Nanobody design against a DUF7344 domain-containing protein from Haladaptatus

The nanobody covered a mostly helical surface of the Haladaptatus DUF7344 domain-containing protein, where hydrophobic side chains lay among polar ones, and reached onto a connecting loop and the C-terminal tail. All structures and binding outcomes here are predictions, with no experiments behind them.

Target sequence: MDCEPTNTSQRADSSPSPNLSLDTIFDTLSHSYRRLILSYLSQTENDLATIDDLVTVISKHESETETRMQCTQDDTVRVALQHNHLPKLDDAGVIEFDTRSETIRYWSHPKMEKYLSIIET

Starting nanobody: QVQLQESGGGLVQAGGSLRLSCTTSGFTSSILSLSWFRQAPGEEREFVGRINVVFGTTRYADSVKGRFTISRDNAKNTFYLQMNSLKTEDTAVYYCAAQNYLTIALYWGQGTQVTVSS

Co-folded model of the target and the binder:
């Protein structure tokens, strides 16, 4: 019986997750990039984004809070998304990241969104 | 914290036009999106439309698509809802609501009354 990599088989009918643990929720929401990603995805019409979209949103937010060096942050942001934040969100089941198309699909979870709506910067 | 105030509501005849304004202020004015909602007496609040601040893209409820347009004036931190071809069914209190980058919580204005007479 094969255990396939995350991006080769869908955890199928993983509609709104019934069983996100509180530990997973707090771990997911503990970093501002992950909160920003989920906040952006939650407002998209079709629950889709590209990695370039996310880099743009994060970089814009950082330039509005830190008025310099925006261009040097884009490469750093992309690396952090690819190697840390997107894998972590994917492992938590709140997104699916297709590395081939660099497309992110959002899977909303009522509990996650409840806590996200309470947290402020 | 973001503070929002709507203006421009009033009485208008069916078929007419009206433009609402939503002025944003506050030292935490990092807004990801601005939405318009409306609520008629005895009804639940209804989504009208949203503009994404980063990409400038807009989305509208089917009931207003083609008649309403959302726009922004960056110089004044003001968002607009242009309402054309108004119908009596558009009568409601209209609210603007902002979402910042780090939460899905909406920050609400106080609302402005729009009344469309036949």
């Amino acid at each position: 019986m094969d255990c396939e990599p995350t991006n080769t088989s869908q955890r199928a009918d993983s509609s709104p997750s019934p069983n996100l643990s509180l530990d997973t929720i707090f771990d997911t929401l503990s970093h501002s990039y992950r909160r920003l990603i989920l906040s952006y995805l939650s407002q998209t019409e079709n629950d889709l984004a590209t990695i370039d979209d996310l880099v743009t949103v994060i970089s814009k937010h950082e330039s509005e809070t830190e008025t310099r060096m925006q261009c040097t942050q884009d490469d750093t942001v992309r690396v952090a998304l690819q190697h840390n934040h997107l894998p972590k969100l994917d492992d938590a089941g709140v997104i699916e990241f297709d590395t081939r198309s660099e497309t992110i699909r959002y899977w909303s979870h009522p509990k996650m969104e409840k806590y996200l709506s309470i947290i402020e910067t | 914290q973001v503070q929002l105030q709507e203006s421009g509501g009033g009485l208008v005849q069916a078929g007419g036009s009206l433009r609402l304004s939503c002025t944003t202020s506050g030292f935490t004015s990092s807004i990801l999106s601005l939405s318009w909602f409306r609520q008629a007496p005895g009804e639940e609040r209804e989504f009208v439309g949203r503009i994404n601040v980063v990409f400038g893209t807009t989305r509208y409820a089917d009931s207003v698509k083609g008649r309403f347009t959302i726009s922004r004036d960056n110089a004044k931190n003001t968002f607009y809802l242009q309402m054309n071809s108004l119908k009596t069914e558009d009568t409601a209190v209209y609210y603007c609501a902002a979402q910042n980058y780090l939460t899905i919580a909406l920050y609400w204005g106080q609302g402005t009354q729009v009344t469309v007479s036949s």

The binder's CDR1 lay against target S39 and Y40, while CDR2 met Y40, Q43, E45 and the helix from D53 to K60. CDR3 spanned target L36, S39, H61 and the stretch from E113 to T121. Each trial was compared with the parent, the best design up to that point.

1. S33T in CDR1 and R50E in CDR2 together came out far behind in the prediction. R50 had rested against target Q43, which S33 only grazed, and the variant could not be placed reliably. Either the added methyl group or the charge reversal may have disturbed the fit around Q43.

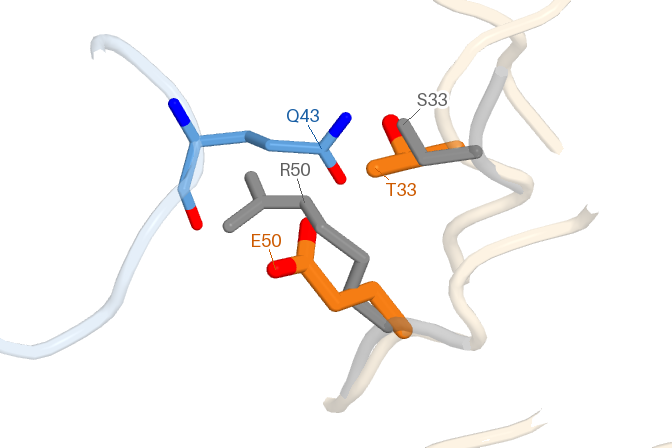
S33T and R50E near target Q43, overlaid on the parent's pose, with old side chains gray, new ones orange and target residues blue. Here and below, any dashes link polar atoms that lie close in one sampled model; the discussion ignores those that don't recur across predictions.

2. With I104S in CDR3, predicted affinity decreased sharply. The isoleucine had nestled among target S39, E113, L116 and S117; with serine, no dependable binding position emerged. A small polar residue probably could not replace that hydrophobic packing.

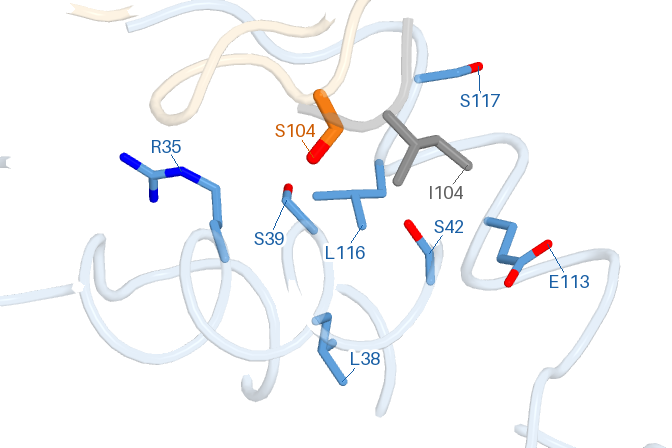
I104S on the parent's pose, among target S39, E113, L116 and S117.

3. Y101F in CDR3 was predicted to improve binding and was kept. Like tyrosine, phenylalanine touched target L36, V57 and H61 and hydrogen-bonded through its backbone to S39. This largely nonpolar patch may prefer a ring without a hydroxyl. The gain came although binder L102 lost contact with target T121, and binder T103 its bond to target I119.

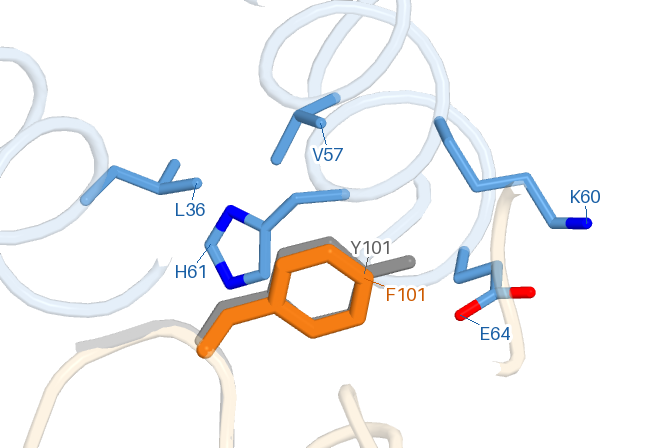
Y101F beside target L36, V57 and H61.

4. S30L in CDR1 came out ahead in the prediction and joined the parent. Serine had contacted and hydrogen-bonded to target E64, whereas leucine only brushed H61 and T65. These contacts did not explain the gain.

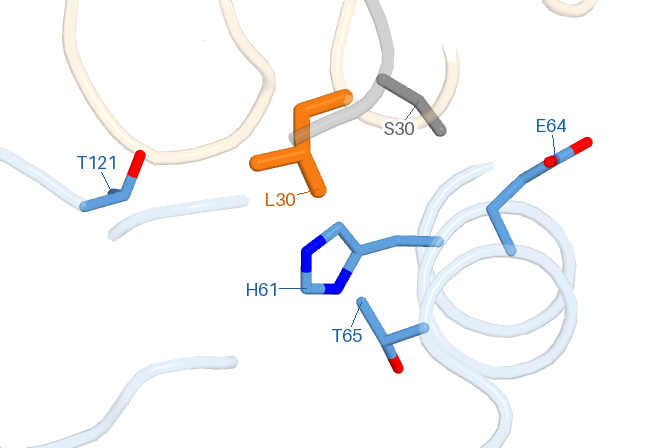
S30L near target H61, E64 and T65.

5. S33L in CDR1 with T103M in CDR3 made the design much less likely to bind, by the model. S33 had only skimmed target Q43, but T103 had hydrogen-bonded to target S39 and the backbone of L116. The variant had no reliable pose. Either larger side chain might have crowded the interface, and methionine also lacks threonine's hydroxyl.

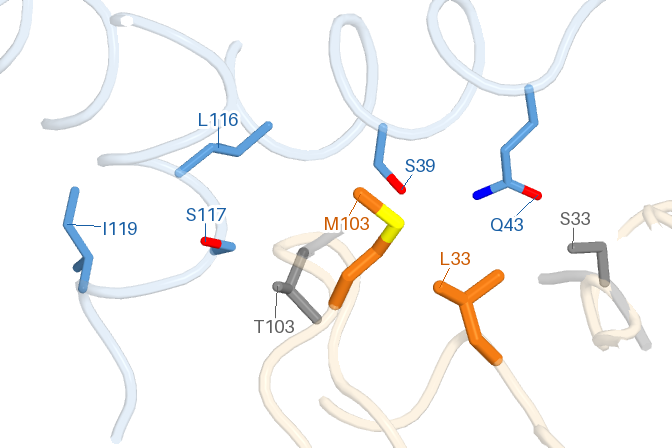
S33L and T103M with target S39, Q43 and L116.

6. After N52D in CDR2 and the reversion F101Y in CDR3, predicted binding was greatly reduced. Position 52 still grazed target Y40 and Q43, and the ring kept its partners, but binder L102 and I104 lost contact with target H61 and S39, respectively. Trial 3 suggested that tyrosine contributed; the effect of the new negative charge was not isolated.

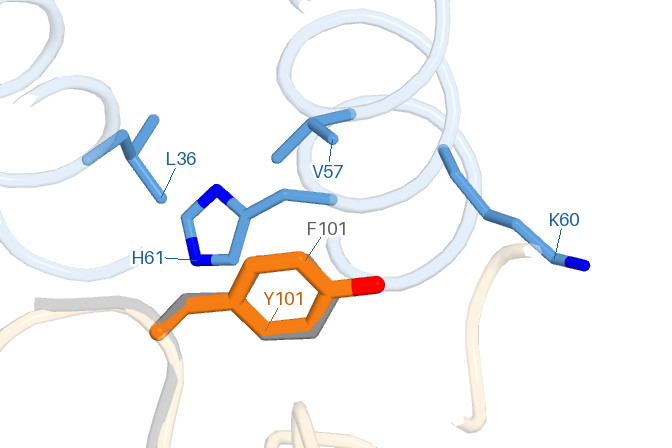
F101Y beside target L36, V57, K60 and H61.

7. F55R in CDR2 was predicted to impair binding severely. Phenylalanine had lain against target Y40, D53, T56 and V57, and the model could not confidently position the variant. Despite the acidic D53, this patch seemed to suit an aromatic ring better than a flexible, positively charged chain.

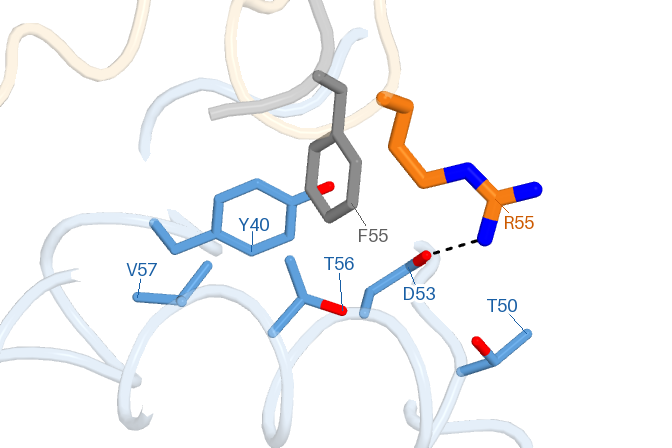
F55R among target Y40, D53, T56 and V57.

8. Pairing L30F in CDR1 with Q99V in CDR3 left the design far behind in the prediction. L30 had been marginal to target H61 and T65, while Q99 had hydrogen-bonded to the backbone of target S39. No convincing complex emerged. Valine's side chain cannot make that bond, though the bulkier residue at position 30 may also have mattered.

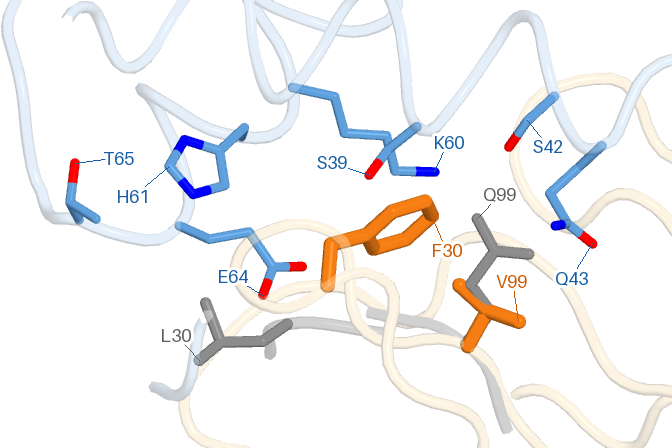
L30F and Q99V with target S39, Q43, H61 and T65.

9. For L102I in CDR3, predicted affinity decreased greatly. In this parent, leucine had touched target S32, L36, H61 and T121; with isoleucine, the binder's placement became uncertain. The two are the same size, so branching next to the backbone may have been the obstacle.

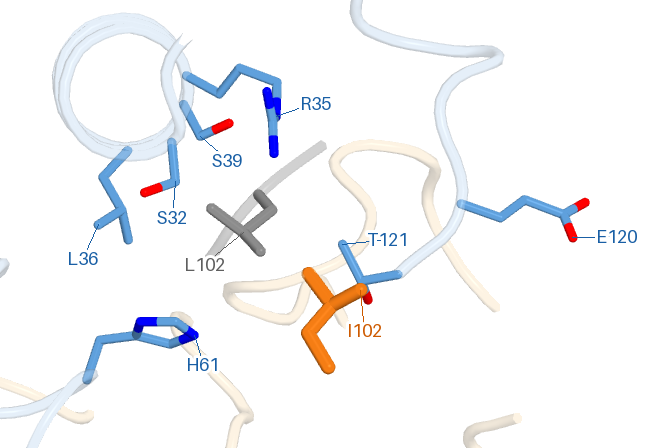
L102I on the parent's pose, near target S32, L36, H61 and T121.

10. Q99R in CDR3 made binding far less likely, by the model. Glutamine had bonded to the backbone of target S39, and the variant found no trustworthy pose. Arginine can also donate hydrogen bonds, but its length and charge probably fitted poorly here.

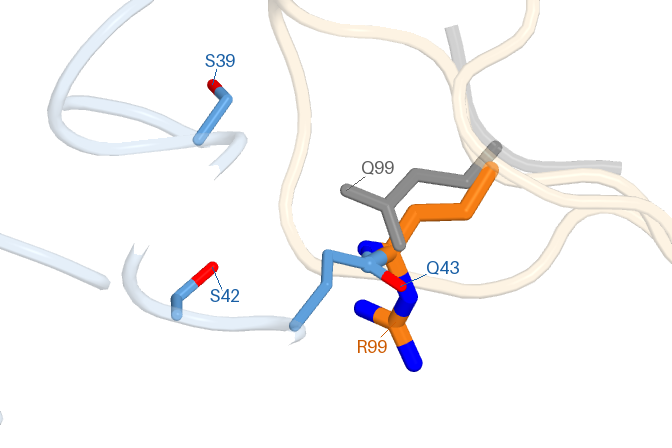
Q99R beside target S39, S42 and Q43.

11. With R59H in CDR2 and L102G in CDR3, predicted affinity increased, and both changes were carried forward. Histidine touched target E45 as arginine had. Glycine gave up leucine's packing and made a backbone hydrogen bond to target S39, while binder F101 and T103 lost theirs and I104 lost contact with that serine. Binder L32 gained contact with target S39 and Q43, and binder S33 with Q43. Glycine's flexibility may have let the loops settle differently, but neither change was tested alone.

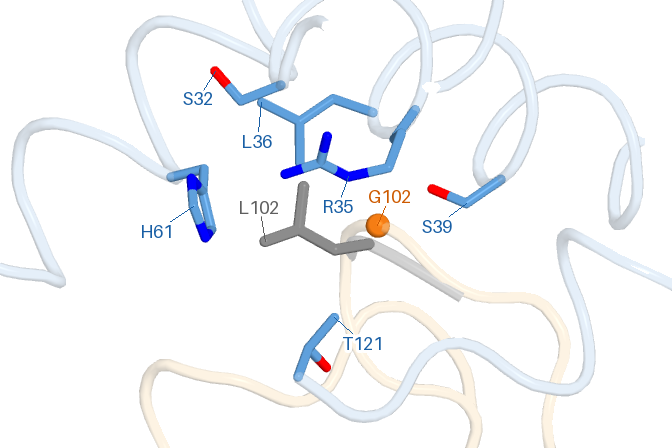
L102G near target S32, L36, S39 and H61.

12. T103M in CDR3, this time alone, was predicted to impair binding greatly. Threonine had hydrogen-bonded to the backbone of target L116 and I119 and leaned on T121. Methionine made only a backbone bond to target S39, suggesting that the threonine hydroxyl had fastened the loop to the target's C-terminal end.

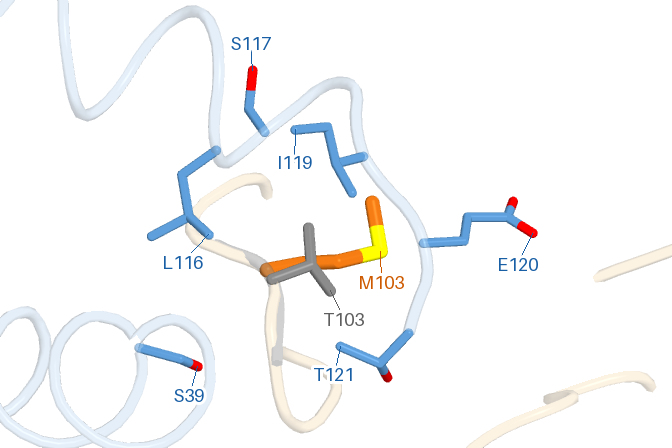
T103M with target S39, L116, I119 and T121.

13. Q99H in CDR3 came out far behind in the prediction. Histidine stayed against target Q43 but lost glutamine's hydrogen bonds to S42 and the S39 backbone. Binder contacts around Q43 also shifted: N52 lost its hydrogen bond, S33 traded packing for one, and R50 left for a salt bridge with target E45. The new interactions apparently could not compensate.

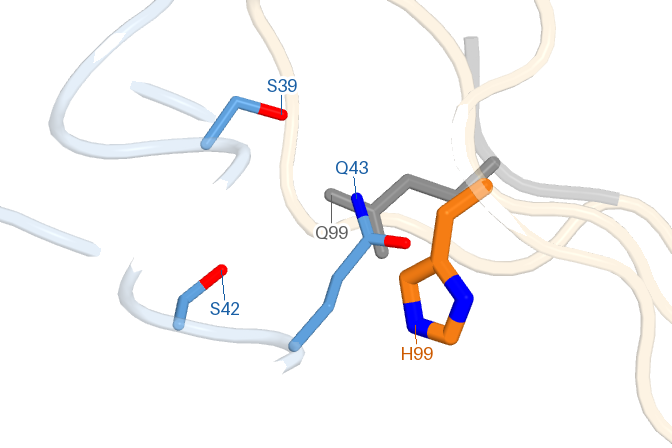
Q99H beside target S39, S42 and Q43.

14. When V54L in CDR2 was combined with I104K in CDR3, predicted binding was sharply reduced. V54 had contacted target V57 and K60, and I104 target E113, L116 and S117; the variant could not be seated with confidence. Burying a charge beside L116 was a plausible cost, although the larger leucine could have contributed.

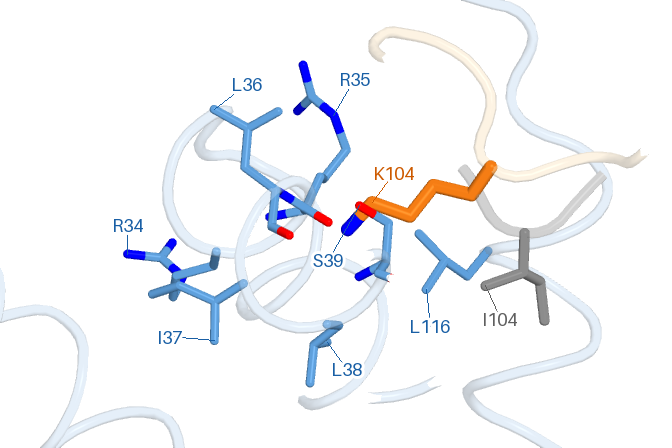
I104K on the parent's pose, near target R35, L38, S39 and L116.

15. A105I in CDR3 brought a large decrease in predicted affinity. Both residues touched target S117. Binder R50 lost contact with target Q43, yet new hydrogen bonds linked binder H59 to target E45, and binder Q99 and N100 to target S39. The contacts offered no clear explanation.

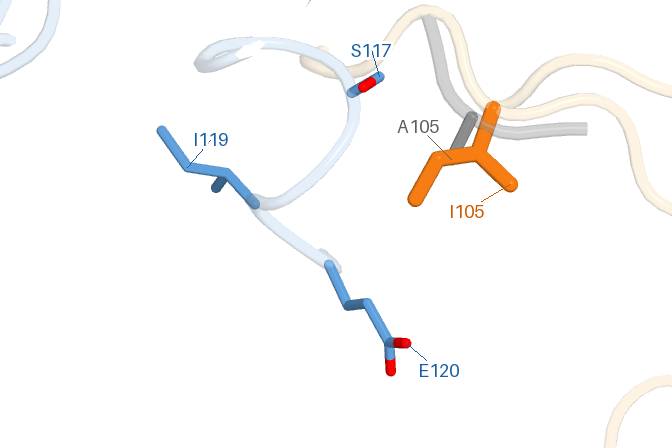
A105I beside target S117, I119 and E120.

16. With T103I in CDR3, the design was much less likely to bind, by the model. Threonine's bonds to target L116 and I119 gave way to an uncertain pose. Isoleucine retains the branching but lacks the hydroxyl, which again pointed to hydrogen bonding as this position's role.

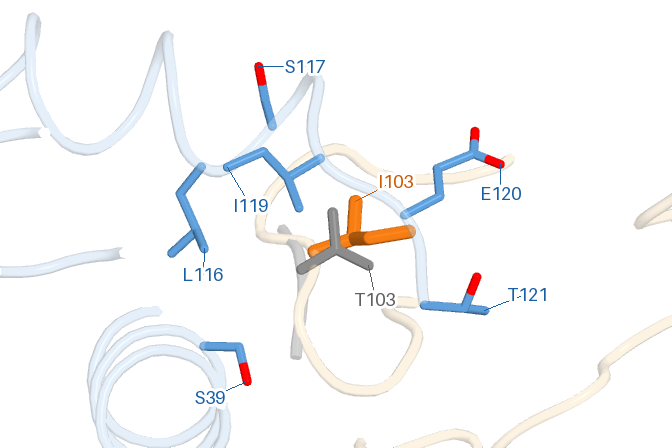
T103I with target L116, I119 and T121.

17. Y107D in CDR3 left predicted binding essentially unchanged and was not adopted. Tyrosine had only brushed target E120 and T121, and aspartate made no lasting contact, consistent with a position at the edge of the interface.

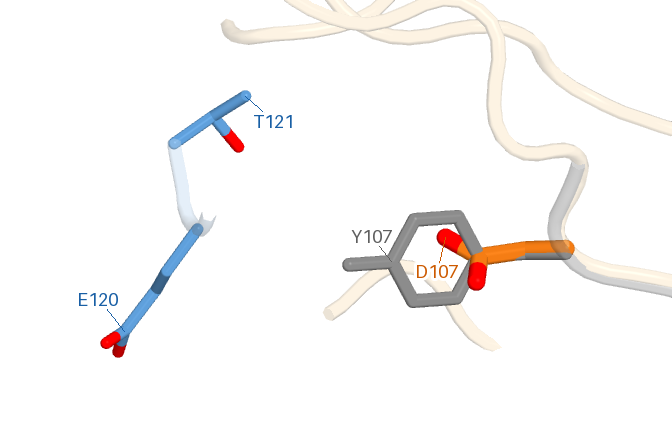
Y107D near target E120 and T121.

18. I104V in CDR3 came out about level in the prediction, so the parent kept isoleucine. Valine preserved the contacts with target E113, L116 and S117, suggesting that a slightly smaller hydrophobic side chain sufficed.

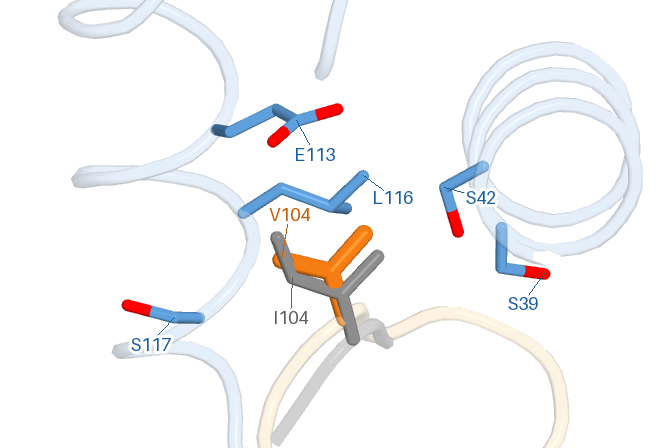
I104V among target E113, L116 and S117.

The best design carried S30L, R59H, Y101F and L102G. It came out far ahead of the starting nanobody in the prediction, with a confidently modelled interface.

Final nanobody: QVQLQESGGGLVQAGGSLRLSCTTSGFTSLILSLSWFRQAPGEEREFVGRINVVFGTTHYADSVKGRFTISRDNAKNTFYLQMNSLKTEDTAVYYCAAQNFGTIALYWGQGTQVTVSS

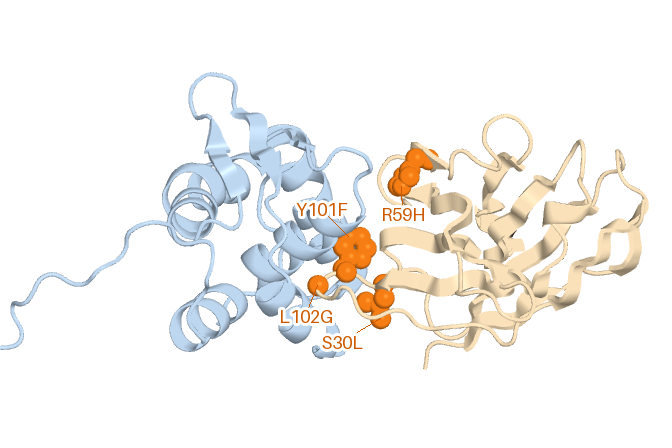
The final complex, with the target pale blue, the binder pale orange and the side chains changed by S30L, R59H, Y101F and L102G as orange spheres.

On this target, the predictions favored hydrophobic packing combined with well-placed hydrogen bonds. The packing came from binder F55 against target Y40 and V57, binder F101 against target L36, V57 and H61, and isoleucine or valine at binder position 104 against target L116. Neutral polar side chains supplied the bonds: binder Q99 to target S39 and S42, and binder T103 to the backbone of target L116 and I119. Leucine was preferred to serine at binder position 30, and G102 was favored in combination with H59.

The predictions argued against arginine at binder position 55, arginine or histidine at 99, isoleucine at 102 or 105, larger nonpolar residues at 103, and serine at 104. Changes at 33, 50, 52 and 54 fell behind only in pairs, so their individual preferences remained unresolved.